# Antibody Fv variants against a Burkholderiaceae DUF1566 domain-containing protein

Target, a DUF1566 domain-containing protein from Burkholderiaceae: MSTISIAAATVPELAEGEIYVGVVANTAGQLHHVILLPGDNDDASWQAQMDWAKSIGGDLPTRIEHLFLLANHRDQFEPDAYWSNEPDTDPSYSGWAWYQYFTNGLQDGYHQSLELRARAVRRLSI

Starting Fv, with heavy and light chains each numbered sequentially: VH: QITLKESGPTLVKPTQTLTLTCTVSGFSLTSPVDNWIRQPPGKALEWLGVIFSDGYTDYNAAFMSRLTITKDNSKNQVVLTMNNMDPVDTATYYCARIVKRSSSYQIDYWGQGTLVTVSS VL: DIQMTQSPSSLSASVGDRVTITCKASQDIFEFLAWYQQKPGKAPKLLIYDATNRATGVPDRFSGSGYGTDFTFTISSLQPEDIATYFCQQHLSFRLTFGQGTKLEIK

Computed backbone of the complex, before any changes:
């Protein structure tokens, strides 16, 4: 029986107000450290929140990253809905995007015109 | 003072198109979200559709084939158009403003309503 | 779509009585339920939002409770001006749905 030795993951250095979320794989299997940035942006359209997140050096969370945030950092969010960075890829839902409720845990989609809150993350490849 | 007022015909013949106008004051249509809701006599309220500040519309699936909501921000007006009216469409029609409080969307102001009768 | 089932459909009570109306949602809507009063010939008026919060200017005799799927609206001491139809509305989904209403009459 062979064994595999895996080096321990090192938590990256955090700036003031940042919160370490964890390690998440994207759909291509690439691992990233996920770090929650300070700031909680008031209701705006999906594109406005995407632009805002970029302006502070981050990105909106994916649906998977939102689940990590919901499970482990719920107290860092208003009891409200937050935009993800994921547009709906179904052609019959063109112009829709996914969002996360931090009240009930529901993930759902609606047209990008809907004004919802946002928080941003940054990612570091491992 | 926030007000919404519906105007339009009170009598429509079957197959005709209903056009109702909601005139708003005390707020700008570039900001809040506006809805049309109806109440058939003695029955529950039915949500018809919504128009967002950017002009995107979402409709109740039961009505979407015959329903159009548009707006004119310069006139502070939201317009409901419903094609092919039938006697079962007899109802009081309301426009209503949705406001967001925390994670929820609620109607905080209703128009006074206009009864539309569909008959021969 | 989220179905709202309200009971009773009508209710008759005396001035000073405690009145209770219930509303059930077909799925978990958490606290996202509103109650409205609709007097004859008038548009509905918001009384309660988020299950328990009184809207501005609503008298203390009106209250709401519940979470999830089962909700209750109470008038603690019925007044003559409370003759109206009362209905619930879920506000979890942007595609709003409404209870059938309870017609309240005073003996």
């Amino acid at each position: 029986m062979s064994t595999i030795s895996i080096a321990a993951a090192t938590v990256p250095e955090l700036a003031e107000g940042e919160i370490y979320v964890g390690v998440v794989a994207n759909t291509a299997g690439q691992l990233h450290h996920v770090i929650l940035l300070p700031g909680d942006n008031d209701d705006a359209s999906w594109q406005a929140q995407m632009d805002w997140a970029k302006s502070i050096g981050g990105d909106l969370p994916t649906r998977i990253e939102h689940l990590f945030l919901l499970a482990n950092h719920r107290d860092q969010f208003e009891p409200d809905a937050y935009w993800s960075n994921e547009p709906d890829t179904d052609p019959s839902y063109s112009g829709w995007a996914w969002y996360q409720y931090f009240t009930n845990g529901l993930q759902d989609g609606y047209h990008q015109s809907l004004e919802l809150r946002a928080r941003a993350v940054r990612r570091l490849s491992i | 003072q926030i007000t919404l007022k519906e105007s339009g015909p009170t009598l429509v013949k079957p197959t005709q198109t209903l056009t109702l106008t909601c005139t708003v004051s005390g707020f700008s249509l570039t900001s809040p979200v506006d809805n049309w809701i109806r109440q058939p006599p003695g029955k529950a309220l039915e949500w018809l559709g919504v128009i967002f500040s950017d002009g995107y519309t979402d409709y109740n699936a039961a009505f979407m084939s015959r329903l159009t909501i548009t707006k004119d921000n310069s006139k502070n007006q939201v317009v409901l158009t419903m094609n092919n009216m039938d006697p079962v469409d007899t109802a009081t029609y309301y426009c209503a403003r949705i406001v967001k409080r925390s994670s929820s969307y609620q109607i905080d102001y209703w128009g006074q309503g206009t009864l539309v009768t569909v008959s021969s | 779509d989220i179905q709202m089932t309200q009971s009773p459909s009508s209710l008759s009570a005396s001035v000073g009585d405690r009145v209770t109306i219930t509303c059930k949602a077909s799925q978990d809507i958490f606290e996202f339920l509103a109650w409205y009063q609709q007097k004859p010939g008038k548009a509905p008026k918001l009384l309660i939002y988020d299950a328990t919060n009184r809207a501005t200017g609503v008298p203390d005799r009106f209250s709401g409770s519940g979470y999830g799927t089962d909700f209750t609206f109470t008038i603690s001491s019925l007044q003559p001006e409370d003759i109206a139809t009362y209905f619930c509305q879920q506000h979890l989904s942007f595609r709003l749905t409404f209870g059938q209403g309870t017609k309240l009459e005073i003996k």

All structures and effects described here are model predictions, untested by experiment.

## Heavy CDR-H3 and CDR-H2

Step 1. Carrying heavy S102→A, the Fv probably binds much like the starting design, which remains the current lead. This CDR-H3 serine hydrogen-bonds to the backbone of target P79, whereas alanine only grazes P79 and D80. The bond appears dispensable.

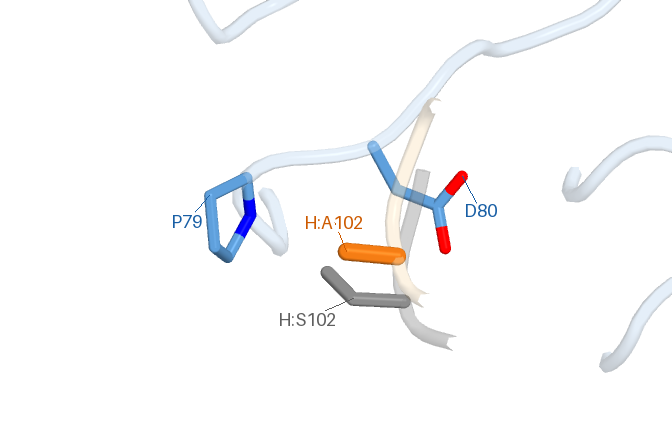
Heavy S102→A beside target P79 and D80, with the old side chain gray, the new one orange and target residues blue. Throughout, dashed lines are the polar contacts of just the one model drawn; only those that persist from model to model count as bonds in the text.

Step 2. Our model estimates that heavy F52→V greatly diminishes binding. The CDR-H2 phenylalanine rests against target Y110, S113 and L114, while the valine variant cannot be placed reliably. A short, branched side chain presumably cannot cover the same surface.

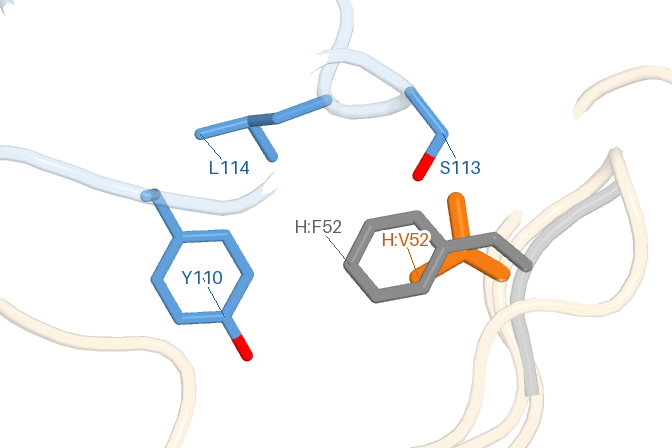
Heavy F52→V with target Y110, S113 and L114.

Step 3. Heavy F52→D is likely a major setback. The same ring is removed, and the binding geometry is again uncertain. Aspartate would bring a charge that prefers water up against target Y110 and L114.

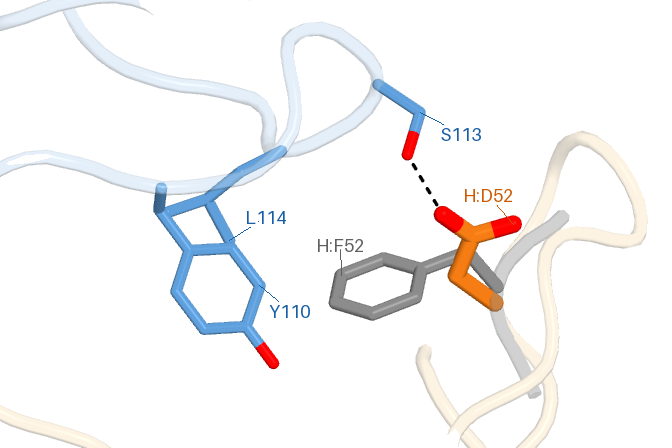
Heavy F52→D with target Y110, S113 and L114.

Step 4. For heavy R101→S/light N53→T, predicted binding moves in neither direction. These positions, in CDR-H3 and CDR-L2, make no persistent target contact before or after, which may explain the tolerance. Neither swap is kept.

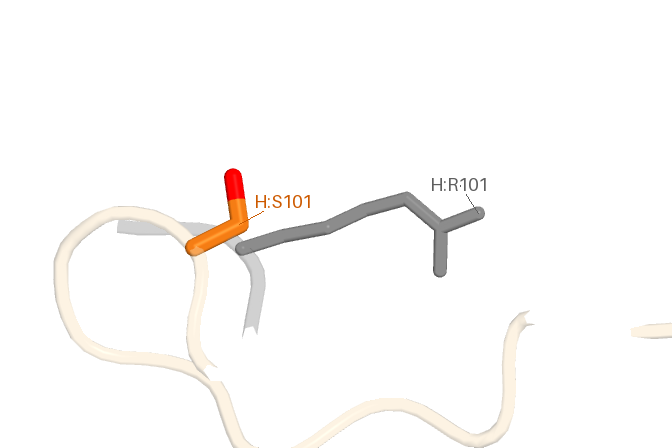
Heavy R101→S, with no target residue near enough to be drawn.

Step 5. For the heavy Y56→V/Y105→K variant, predicted affinity falls sharply relative to the current lead. Heavy Y56 lies against target H111, and heavy Y105 covers target L114 while hydrogen-bonding to the E115 backbone. The variant has no dependable pose. Lost aromatic packing is a plausible cause, but neither swap can be singled out.

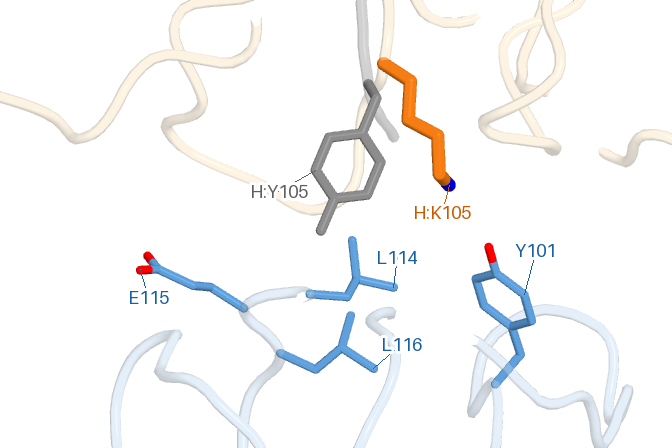
Heavy Y105→K, overlaid on the earlier design's pose, with target Y101, L114, E115 and L116.

Step 6. Carrying heavy K100→H, the Fv is probably a weaker binder than the current lead. Lysine lies along target D43 and forms salt bridges with both D43 and D80. The variant's placement is uncertain, but histidine, shorter and mostly neutral, seems poorly suited to these acidic loops.

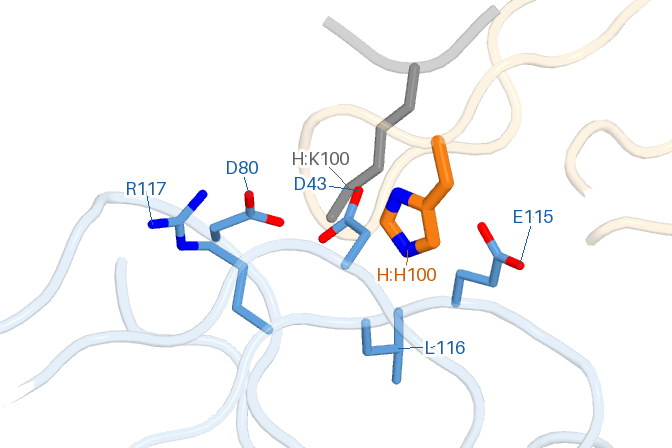
Heavy K100→H with target D43, D80 and L116.

## The surface around target H111 and the acidic loops

Step 7. Our model estimates that heavy Y56→Q boosts binding, and the variant becomes the current lead. Glutamine keeps the tyrosine's contact with target H111, a strand residue, and adds a hydrogen bond to it. A flexible amide may meet the imidazole more easily than a rigid phenol can.

Neighboring contacts shift too and may contribute. Heavy F52 trades target Y110 and S113 for W96 and H111, heavy Y105 gains target Y110, and heavy D54 loses its hydrogen bond to target S113.

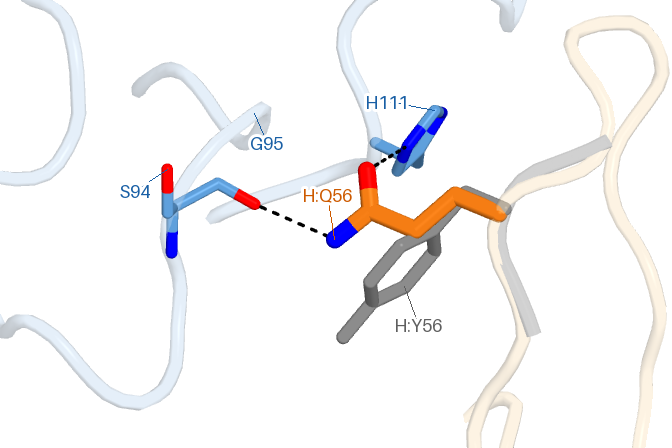
Heavy Y56→Q, with the old binder overlaid on the new pose, near target S94, G95 and H111.

Step 8. Heavy Q56→Y/K100→R is likely a large setback. The first swap removes the glutamine that bonds to target H111. The second replaces a lysine that bridges target D43 and D80 and touches L116. No reliable complex emerges. Arginine keeps the charge, but its broader head may fit poorly, adding to the cost of undoing step 7.

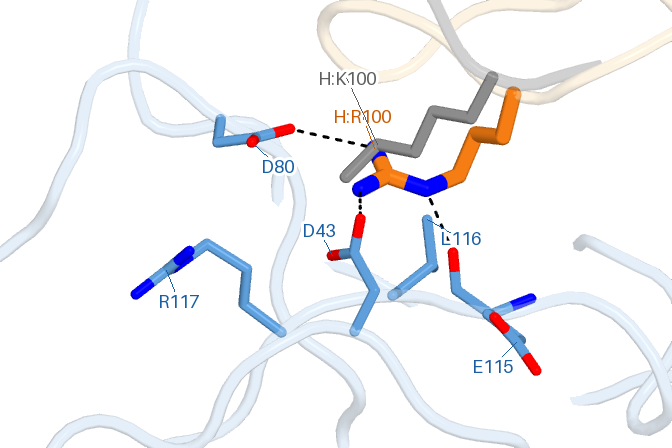
Heavy K100→R with target D43, D80 and L116.

## The aromatic contacts at target W96, Y110 and L114

Step 9. For heavy F52→L/S53→H, predicted binding moves steeply downward. In the current lead, heavy F52 sits against target W96 and H111, while heavy S53 only brushes target S113. The variant's contacts cannot be assigned with confidence. Leucine lacks a flat ring and histidine may crowd the loop, so either swap could be responsible.

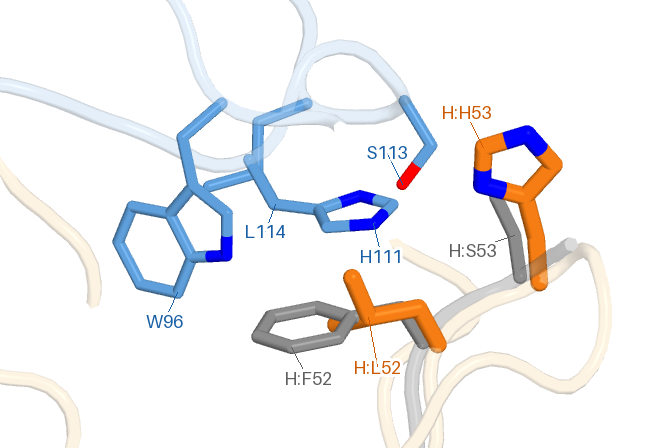
Heavy F52→L/S53→H, overlaid on the earlier design's pose, with target W96, H111, S113 and L114.

Step 10. For the heavy Y105→L variant, computed affinity falls far below that of the current lead. Leucine still reaches target Y110 but loses both the L114 contact and the hydrogen bond to the E115 backbone. Hydrophobicity alone seems insufficient where tyrosine also offers length and a polar tip.

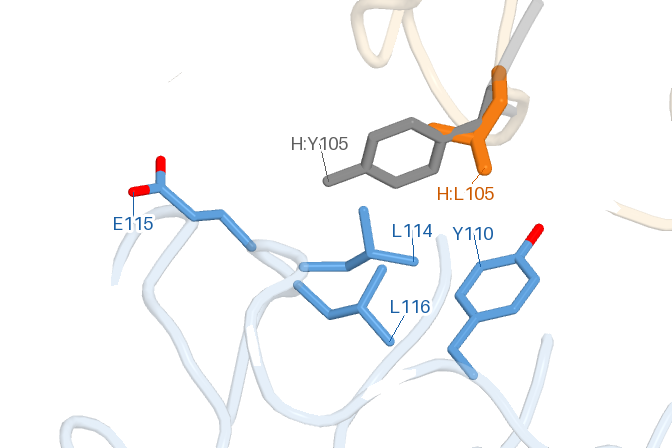
Heavy Y105→L with target Y110, L114, E115 and L116.

Step 11. Carrying heavy F52→H, the Fv is probably a much weaker binder than the current lead. Its orientation on the target is unresolved. Histidine is aromatic, but its smaller, more polar ring may substitute poorly for phenylalanine against target W96 and H111.

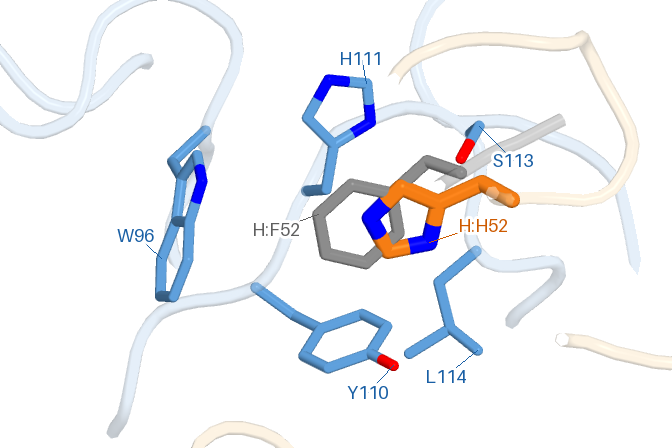
Heavy F52→H with target W96, Y110 and H111.

Step 12. Our model estimates that light F94→Y severely diminishes binding. This CDR-L3 phenylalanine nestles against target Y110 and L114, and the tyrosine variant yields no trustworthy arrangement. Only a hydroxyl is added, suggesting that the site lacks room or a polar partner for it.

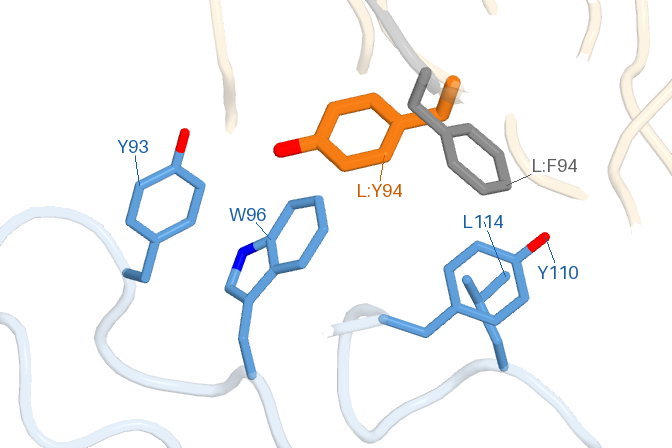
Light F94→Y, overlaid on the earlier design's pose, with target Y93, W96, Y110 and L114.

## Heavy-chain loops near target Y101, S113 and E115

Step 13. Heavy S103→A/D108→A is likely an improvement, and both swaps join heavy Q56 in the current lead. In CDR-H3, S103 lies against target D80 and Y101 and hydrogen-bonds to the latter. Alanine keeps the D80 contact and bonds to Y101 through backbone, so the serine hydroxyl seems unnecessary. Heavy position 108 has no lasting target contact in either form.

The contacts do not clearly explain the gain. Removing a negative charge might ease approach to an acidic surface, but neither swap is tested alone.

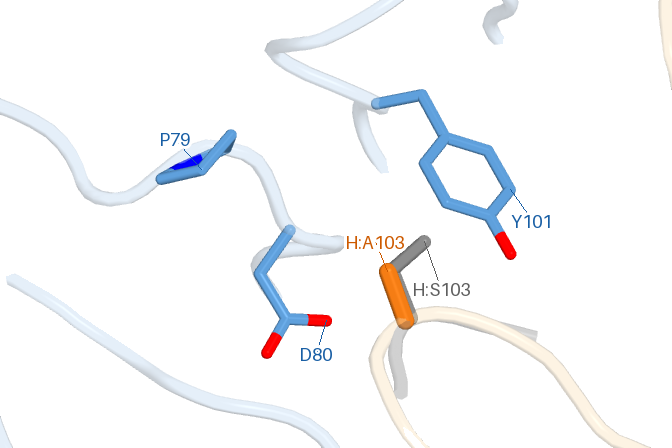
Heavy S103→A with target P79, D80 and Y101.

Step 14. For heavy F52→Y/D54→Y, the predicted direction of binding is sharply downward. Beforehand, heavy F52 leans on target W96 and H111, and heavy D54 only skims target H111 and S113. Afterward, the Fv cannot be positioned with confidence. The added hydroxyl, the bulky new ring at position 54, or both may crowd CDR-H2.

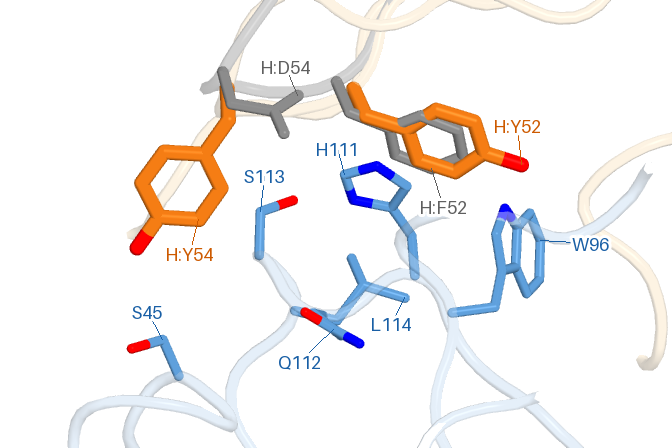
Heavy F52→Y/D54→Y, overlaid on the earlier design's pose, with target W96, H111, S113 and L114.

Step 15. For the heavy T30→A variant, expected affinity stays about level with the current lead. Threonine and alanine at this CDR-H1 position both make only glancing contact with target E115, so little appears to depend on the difference. The swap is not kept.

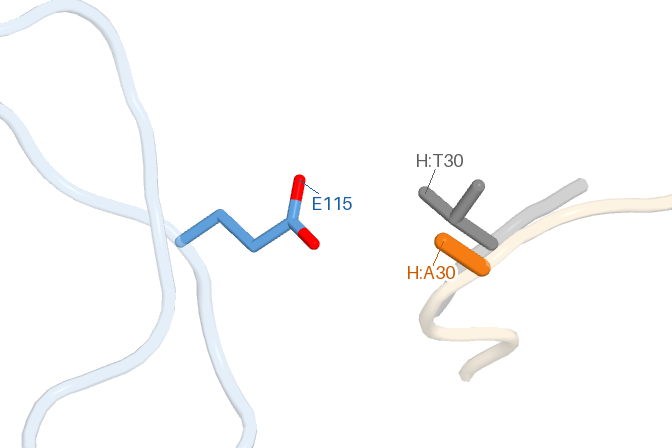
Heavy T30→A beside target E115.

## The whole interface

The best design comes from step 13 and carries heavy Y56→Q/S103→A/D108→A. It is predicted to bind far better than the starting Fv, and its interface is modeled with confidence.

Its sequence is: VH: QITLKESGPTLVKPTQTLTLTCTVSGFSLTSPVDNWIRQPPGKALEWLGVIFSDGQTDYNAAFMSRLTITKDNSKNQVVLTMNNMDPVDTATYYCARIVKRSASYQIAYWGQGTLVTVSS VL: DIQMTQSPSSLSASVGDRVTITCKASQDIFEFLAWYQQKPGKAPKLLIYDATNRATGVPDRFSGSGYGTDFTFTISSLQPEDIATYFCQQHLSFRLTFGQGTKLEIK

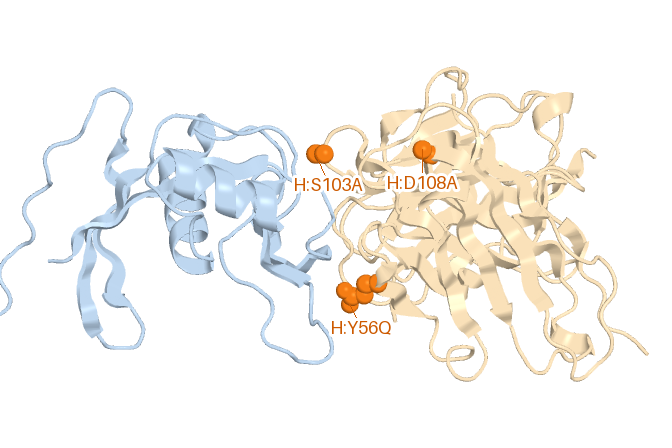
The final complex, with the target pale blue, the binder pale orange and side chains that differ from the start as orange spheres.

The predictions favor an aromatic core, with heavy F52 against target W96 and H111, and both heavy Y105 and light F94 against target Y110 and L114. Phenylalanine is preferred at heavy 52 and light 94. Tyrosine suits heavy 105, where it also bonds to the target E115 backbone.

Around this core, they favor lysine at heavy 100 to pair with target D43 and D80, and glutamine at heavy 56 to bond with target H111. Alanines at heavy 103 and 108 are supported only as a pair. Other modeled contacts come from positions never varied: heavy S31 meets target E115, light F30 meets target N104 and L106, light E31 bonds to target N104, and light F32 meets target Y101.

The predictions argue against valine, aspartate or histidine at heavy 52, leucine at heavy 105, tyrosine at light 94 and histidine at heavy 100. Leucine or tyrosine at heavy 52 and arginine at heavy 100 are also suspect, though each appears only alongside another swap. The swaps tried at heavy 30, 101 and 102 and light 53 make little predicted difference.